The target is PTS fructose transporter subunit IIB.

Target sequence: MKIIAATGCPTGIAHTFMAKEALEEEAKKQGLTIKVETHGQEGVQNELTATDIAEADGVIIAADKDVHAERFAGKRVINVPVTRGIKDPAALIPQLLIKRHR

Starting nanobody, numbered sequentially along its chain: QVQLVESGGGSVQAGGSLRLSCAASGNTSSIIIMGWFRQGPGKEREGVASILLRFNVTYYTDSVKGRFTISQDNAKNTIYLQMNSLKPEDTAMYFCAGTDDTDTGPFDLDEFNYWGRGTQVTVSS

Predicted starting complex, target first:
Amino acid sequence: MKIIAATGCPTGIAHTFMAKEALEEEAKKQGLTIKVETHGQEGVQNELTATDIAEADGVIIAADKDVHAERFAGKRVINVPVTRGIKDPAALIPQLLIKRHR
Amino acid sequence: QVQLVESGGGSVQAGGSLRLSCAASGNTSSIIIMGWFRQGPGKEREGVASILLRFNVTYYTDSVKGRFTISQDNAKNTIYLQMNSLKPEDTAMYFCAGTDDTDTGPFDLDEFNYWGRGTQVTVSS
């Protein structure tokens, strides 16, 4: 199972990478593959490719800026502020995987 | 209770190199970003380079890209600025600065809480 994510913060640079780290650590705990694209002041790093998006089983957006989410149309997306990705990754990744709503 | 101490300033001819150091001491574990600012004669203080310490992510103002390199020695709580291909316009007092604010841009002057006294760099033509 593969998850992708995009993080970003328009006013502070630390939040983007703190969210990336938190999501990567939680995915590792769950035994999952994750790729995290960061939207920093120097541009986008670790950019998600069309193949990455096509293969993904779910998407987490933890960003306070536009990360061009139209690329994720048709995918299951959780979209939260960057601080939720930092403080509460344990709620996001498992929710994406095990959620069984009717 | 953070102290920042710069060293390595001096005079060089245009095209030369200098390496600045900034040692941090005291309660440094809260510092998230460190960087270099400079103030030339009659000018306002401006950002030069900064580093997001935990992640080793670096930022540069456009005028120094390709010439200056910021780096860190985590074991020594020290950052460095390698300045190559120096130009007379790089003449300034160089200040080390740091912040513990997670909502700070790389050069948001007003958000940097800790400042050194500065070290003079003079580049003669």

Every structure and binding outcome here comes from prediction, and none from measurement.

What happens when the binder's CDR2 takes Arg54 to Leu and Tyr59 to Leu? Arg54 forms a salt bridge with the target's Glu21, and Tyr59 rests against its Ile13 and Glu42. Predicted binding is weaker, so the starting design remains the template. The variant has no reliable placement on the target. Losing a charge pair or a broad aromatic contact could each be responsible.

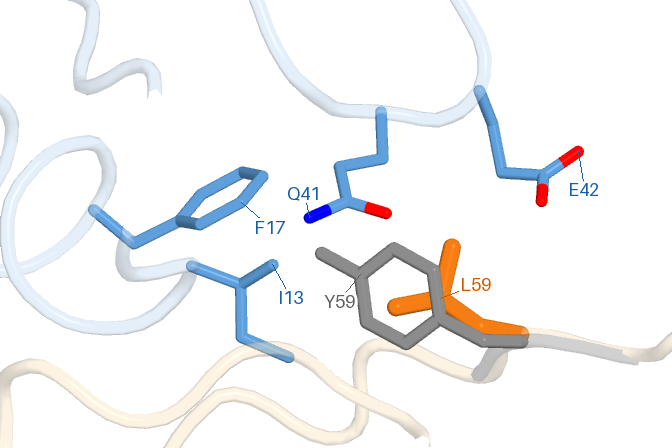
Tyr59 to Leu overlaid on the template's pose, with the old side chain gray, the new one orange and target Ile13, Phe17, Gln41 and Glu42 blue. Each close-up shows one of several predicted models, with close polar atoms joined by dashes; the text counts only contacts that most of the models share.

How does the binder respond to Pro106 to Ser and Phe107 to Val in CDR3? Pro106 lies against target Ile13 and Gln41, while Phe107 makes no consistent contact. The pair is predicted to be deleterious and is dropped. The new contacts are uncertain, but replacing a rigid proline and its bulky neighbor together may change the loop's shape.

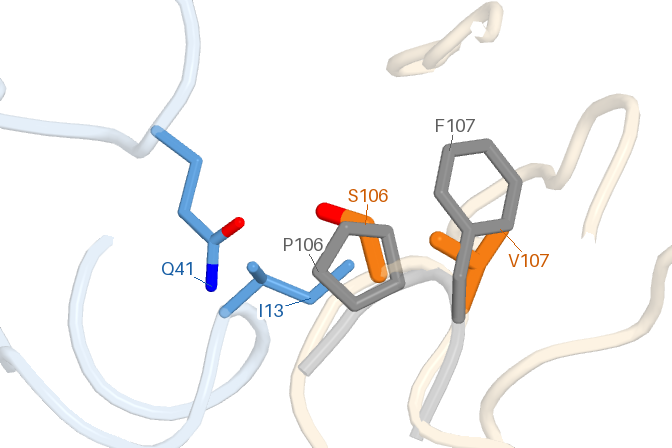
Pro106 to Ser and Phe107 to Val overlaid on the template's pose, near target Ile13 and Gln41.

What about Phe55 to Tyr in CDR2 with Asp103 to Asn in CDR3? Phe55 covers the target's helical residues Phe17, Met18 and Glu21, and Asp103 hydrogen-bonds to target Thr11 and touches His15. The modelled interface improves, and this variant becomes the template. Tyr55 keeps the ring's contacts and adds a hydrogen bond to Glu21, while Asn103 keeps the bond to Thr11 without carrying a charge. The new hydroxyl, the neutral amide or both may account for the gain.

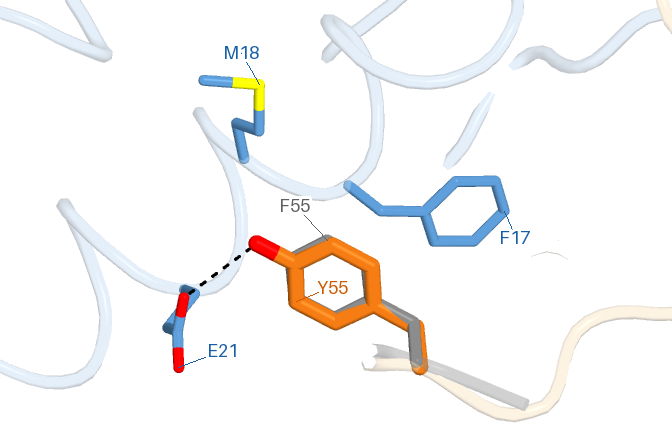
Phe55 to Tyr beside target Phe17, Met18 and Glu21.

What follows from Leu52 to Gln and Arg54 to Ser? In CDR2, Leu52 sits on target Ala14 and Phe17, and Arg54 pairs with target Glu21. Predicted binding is much weaker, and the template stands. No dependable bound structure emerges. Glutamine probably suits the nonpolar patch poorly, and serine cannot form a salt bridge.

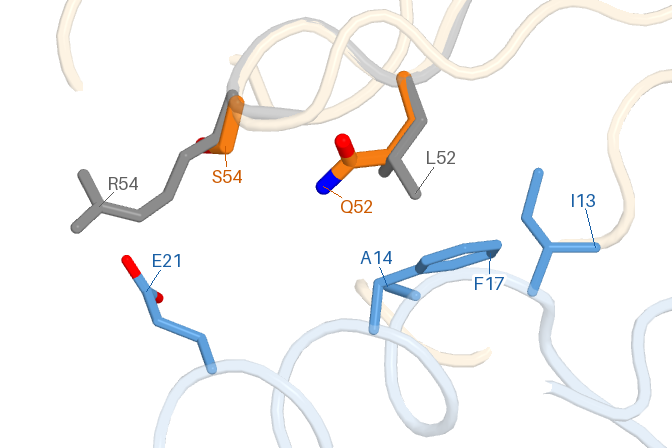
Leu52 to Gln and Arg54 to Ser overlaid on the template's pose, with target Ile13, Ala14, Phe17 and Glu21.

How do Asn103 to Leu and Pro106 to Ser fare together? Asn103 hydrogen-bonds to target Thr11, and Pro106 touches target Ile13 and Gln41. The combination is predicted to be highly damaging and is set aside. Its position on the target is unresolved. Leucine's side chain cannot hydrogen-bond, which suggests a cost at 103, though the serine's share is unknown.

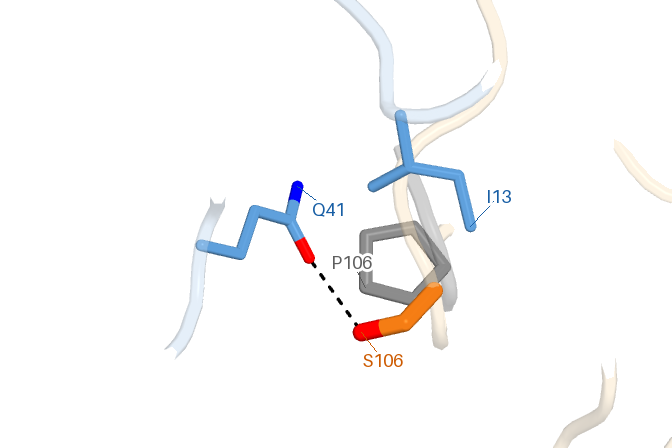
Pro106 to Ser with target Ile13 and Gln41.

And if Pro106 to Ser is paired with Arg54 to Gly? The proline meets target Ile13 and Gln41, and the arginine offsets the charge of target Glu21. The modelled interface deteriorates sharply, leaving the template as it is. The new contacts cannot be read reliably, but glycine gives up the salt bridge and may also loosen CDR2.

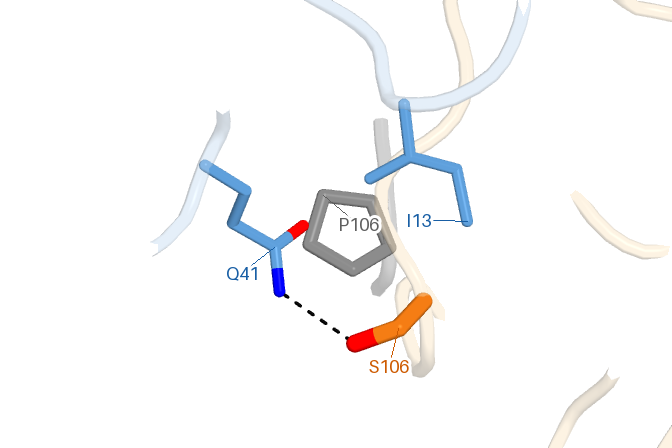
Pro106 to Ser next to target Ile13 and Gln41.

What do Tyr55 to Lys and Asn103 to Lys do? Tyr55 lies over target Phe17 and Met18 and bonds to Glu21, while Asn103 bonds to target Thr11. Predicted binding is far weaker, and neither mutation is kept. The binder has no convincing placement. Although lysine might pair with Glu21, its flexible chain is probably a poor substitute for a flat ring at 55 or a short amide at 103.

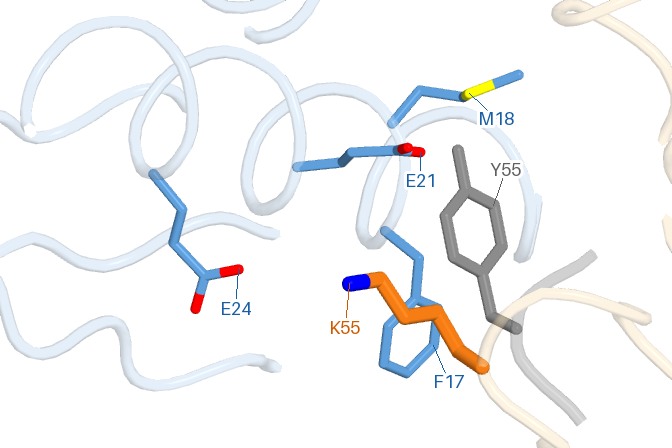
Tyr55 to Lys among target Phe17, Met18, Glu21 and Glu24.

Where do Tyr55 to Phe and Asn103 to Leu lead? The tyrosine contacts target Phe17 and Met18 and hydrogen-bonds to Glu21, and the asparagine hydrogen-bonds to target Thr11. This variant is predicted to be strongly deleterious and is discarded. Its geometry is uncertain, but neither new side chain can make those bonds. Since phenylalanine fits at 55 in the starting design, suspicion falls more on Leu103.

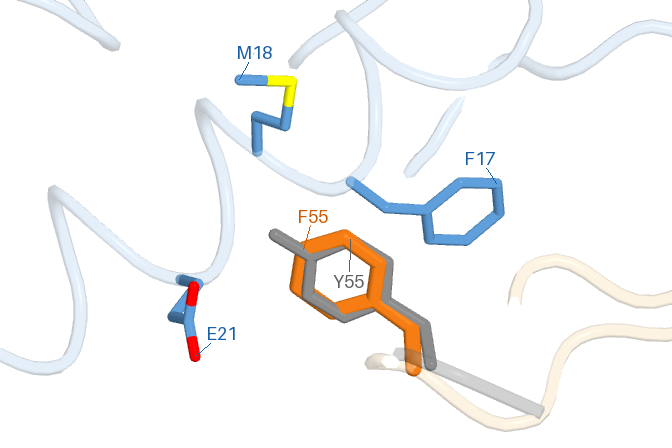
Tyr55 to Phe with target Phe17, Met18 and Glu21.

What comes of Ile32 to Val in CDR1 and Leu52 to Ile in CDR2? Ile32 only grazes target Ala14, and Leu52 contacts target Ala14 and Phe17. Predicted binding is stronger, and both mutations enter the template. Val32 stays peripheral, while Ile52 keeps the old contacts and also reaches target Ile13. Elsewhere, the binder's Asn103 gains a hydrogen bond to the backbone of target Gly12. Isoleucine branches closer to the backbone than leucine and may fit this nonpolar patch better, although Val32 could contribute too.

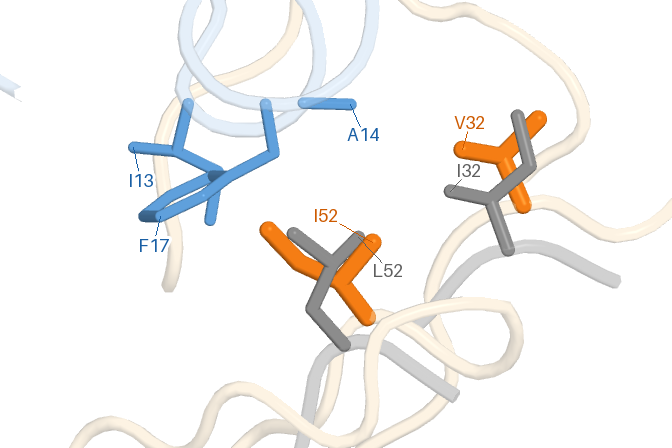
Leu52 to Ile and Ile32 to Val near target Ile13, Ala14 and Phe17.

How does this template take Tyr59 to Thr and Asn103 to Leu? Tyr59 leans on target Ile13 and Glu42. Asn103 now bonds to target Thr11 and Gly12 and touches His15. The modelled interface deteriorates greatly, so the template is retained. No trustworthy complex is predicted. Threonine likely lacks the ring's reach, and leucine again removes the polar group facing the target's loop.

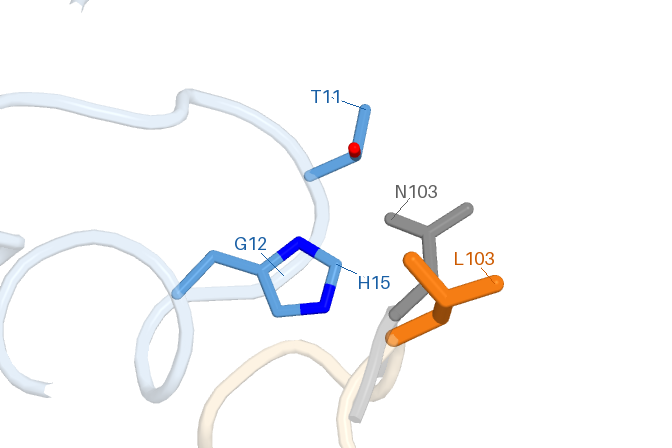
Asn103 to Leu beside target Thr11, Gly12 and His15.

What is the effect of Tyr59 to Phe with Pro106 to Val? Both old residues touch the target's Ile13, with Tyr59 also meeting its Glu42 and Pro106 its Gln41. The pair is predicted to be very damaging and is not carried forward. The variant cannot be placed reliably, and the old contacts do not explain so large a loss. The tyrosine hydroxyl may matter, or branched valine may sit badly in CDR3.

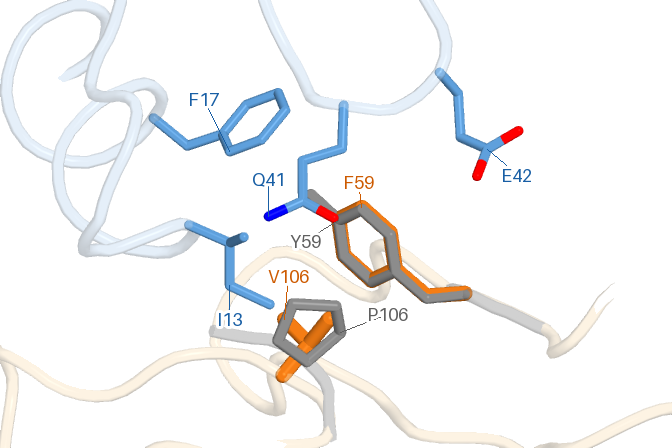
Tyr59 to Phe and Pro106 to Val overlaid on the template's pose, with target Ile13, Phe17, Gln41 and Glu42.

What if CDR2 takes Arg54 to Asn and Tyr55 to Lys? These neighbors hold target Glu21 through a salt bridge and a hydrogen bond, and the ring also covers target Phe17 and Met18. Predicted binding is much weaker, and the template is unchanged. The bound arrangement is unclear, but moving the positive charge along by one position apparently cannot make up for losing the arginine and the ring.

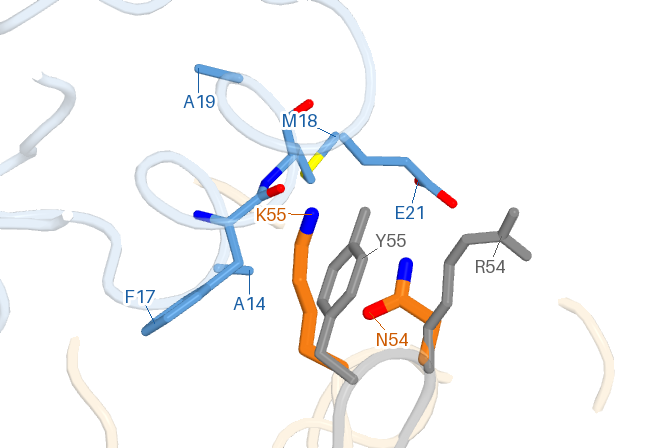
Arg54 to Asn and Tyr55 to Lys overlaid on the template's pose, with target Ala14, Phe17, Met18, Ala19 and Glu21.

How do Ile33 to Met and Thr102 to His turn out? Ile33 in CDR1 touches target Ile13, and Thr102 in CDR3 hydrogen-bonds to target His15 and rests on Met18. Together they are predicted to be severely deleterious, and both are dropped. There are no dependable new contacts to inspect. Both replacements are longer and may crowd sites that suit compact, branched side chains.

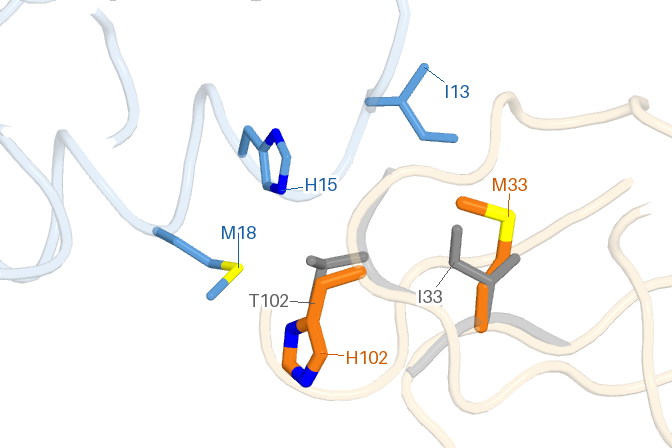
Ile33 to Met and Thr102 to His overlaid on the template's pose, near target Ile13, His15 and Met18.

What about Pro106 to Ser with Glu111 to Lys? Pro106 sits against target Ile13 and Gln41, while Glu111, also in CDR3, has no lasting contact with the target. Predicted binding is much stronger, and this variant becomes the template. Ser106 hydrogen-bonds to Gln41, and the binder's Asn103 now also presses against target Thr11. Lys111 finds no steady partner, so contacts do not explain any effect of the charge reversal. The serine's bond may help, but Ser106 also appears in earlier variants with weaker predicted binding. Its effect may depend on context or have been masked there, and neither mutation can take sole credit.

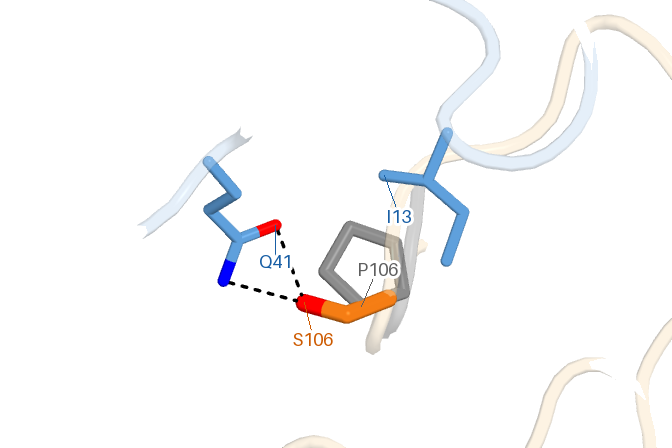
Pro106 to Ser alongside target Ile13 and Gln41.

What happens with Thr102 to Asn and Ser106 to Val? Thr102 bonds to target His15 and touches Met18, and Ser106 bonds to target Gln41. The modelled interface deteriorates markedly, and the template stays. The prediction settles on no clear placement. Valine has no hydroxyl to offer Gln41, and asparagine may not reproduce threonine's combination of hydrogen bonding and nonpolar contact.

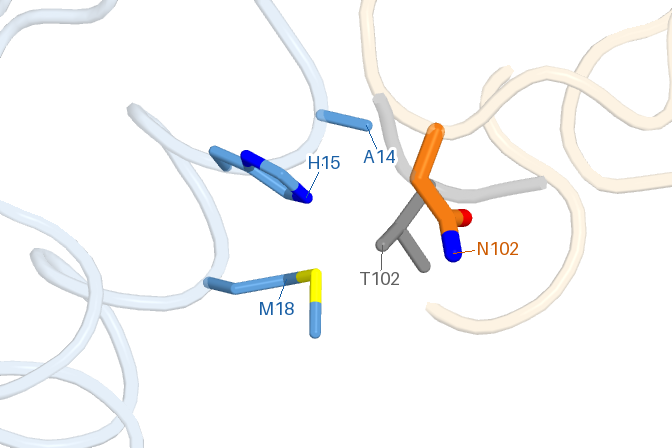
Thr102 to Asn with target Ala14, His15 and Met18.

How does the binder fare with Asn103 to His and Ser106 to Met? Asn103 lies against target Thr11 and His15, bonding to Thr11 and the Gly12 backbone, while Ser106 bonds to target Gln41. The variant is predicted to be deleterious and is not kept. His103 preserves the contacts with Thr11 and His15 but loses the bond to Gly12. Met106 touches target Ile13 and Gln41 without a hydrogen bond. The added bulk seems not to repay the lost polar interactions.

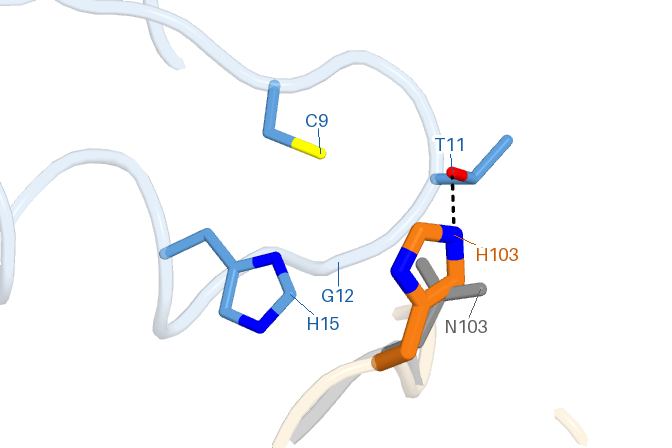
Asn103 to His among target Cys9, Thr11, Gly12 and His15.

What do Ile52 to Val and Ser106 to Leu bring? Ile52 spans target Ile13, Ala14 and Phe17, and Ser106 hydrogen-bonds to target Gln41. Predicted binding is far weaker, so the template holds. The shorter Val52 no longer reaches Phe17, and Leu106 only brushes target Thr11 and Ile13. The binder's Asn103 loses its hold on target Thr11 and Gly12 and bonds to His15 instead. Binder Arg54 gains packing against target Glu21, and binder Tyr59 a hydrogen bond to the Ile13 backbone. These scattered changes suggest that the binder shifts, at the expense of CDR3's fit to the target's loop.

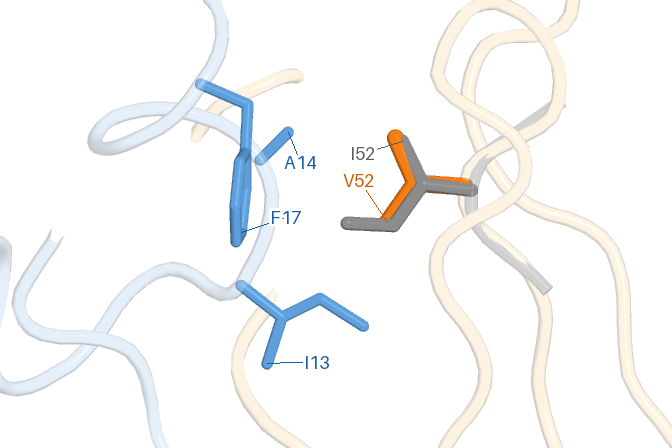
Ile52 to Val beside target Ile13, Ala14 and Phe17.

Which design comes out best overall? It carries Ile32 to Val, Leu52 to Ile, Phe55 to Tyr, Asp103 to Asn, Pro106 to Ser and Glu111 to Lys. Its predicted binding is much stronger than the starting design's, and its interface is modelled with confidence.

Final sequence: QVQLVESGGGSVQAGGSLRLSCAASGNTSSIVIMGWFRQGPGKEREGVASIILRYNVTYYTDSVKGRFTISQDNAKNTIYLQMNSLKPEDTAMYFCAGTDDTNTGSFDLDKFNYWGRGTQVTVSS

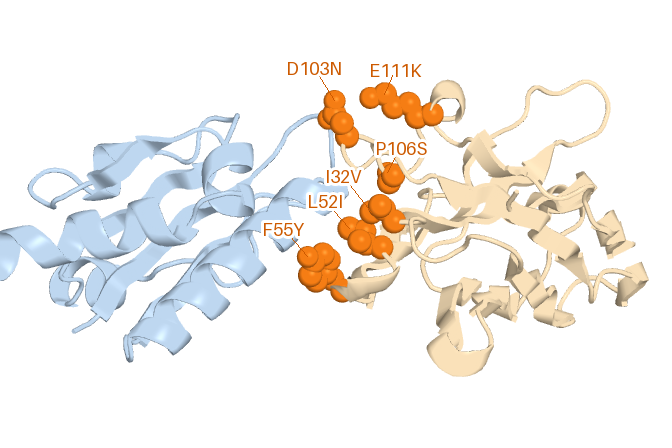
The whole final complex, with the target pale blue, the binder pale orange and the side chains that differ from the start as orange spheres.

What does this target want from a binder? On the target's helical surface of Ile13, Ala14, Phe17 and Met18, the predictions favor nonpolar and aromatic cover, supplied by the binder's Ile33, Ile52, Tyr55, Val57 and Tyr59. The nearby acidic residues take complementary partners: target Glu21 pairs with binder Arg54 and the Tyr55 hydroxyl, and target Glu42 with Lys65 of the binder's framework.

In CDR3, the predictions favor small, neutral side chains that hydrogen-bond: Thr102 for target His15, Asn103 for target Thr11 and Gly12, and Ser106, in the company of Lys111, for target Gln41. The binder's Thr104 and Gly105 add backbone-to-backbone bonds at target Thr11 and Ile13, so the loop's shape probably matters as well.

The predictions disfavor variants that replace the binder's Arg54 or Tyr59, put lysine at 55, shorten 52 or make it polar, lengthen 33 or 102, put leucine, lysine or histidine at 103, or put valine, leucine or methionine at 106. Because every variant changes two residues at once, each preference at a single position remains an inference.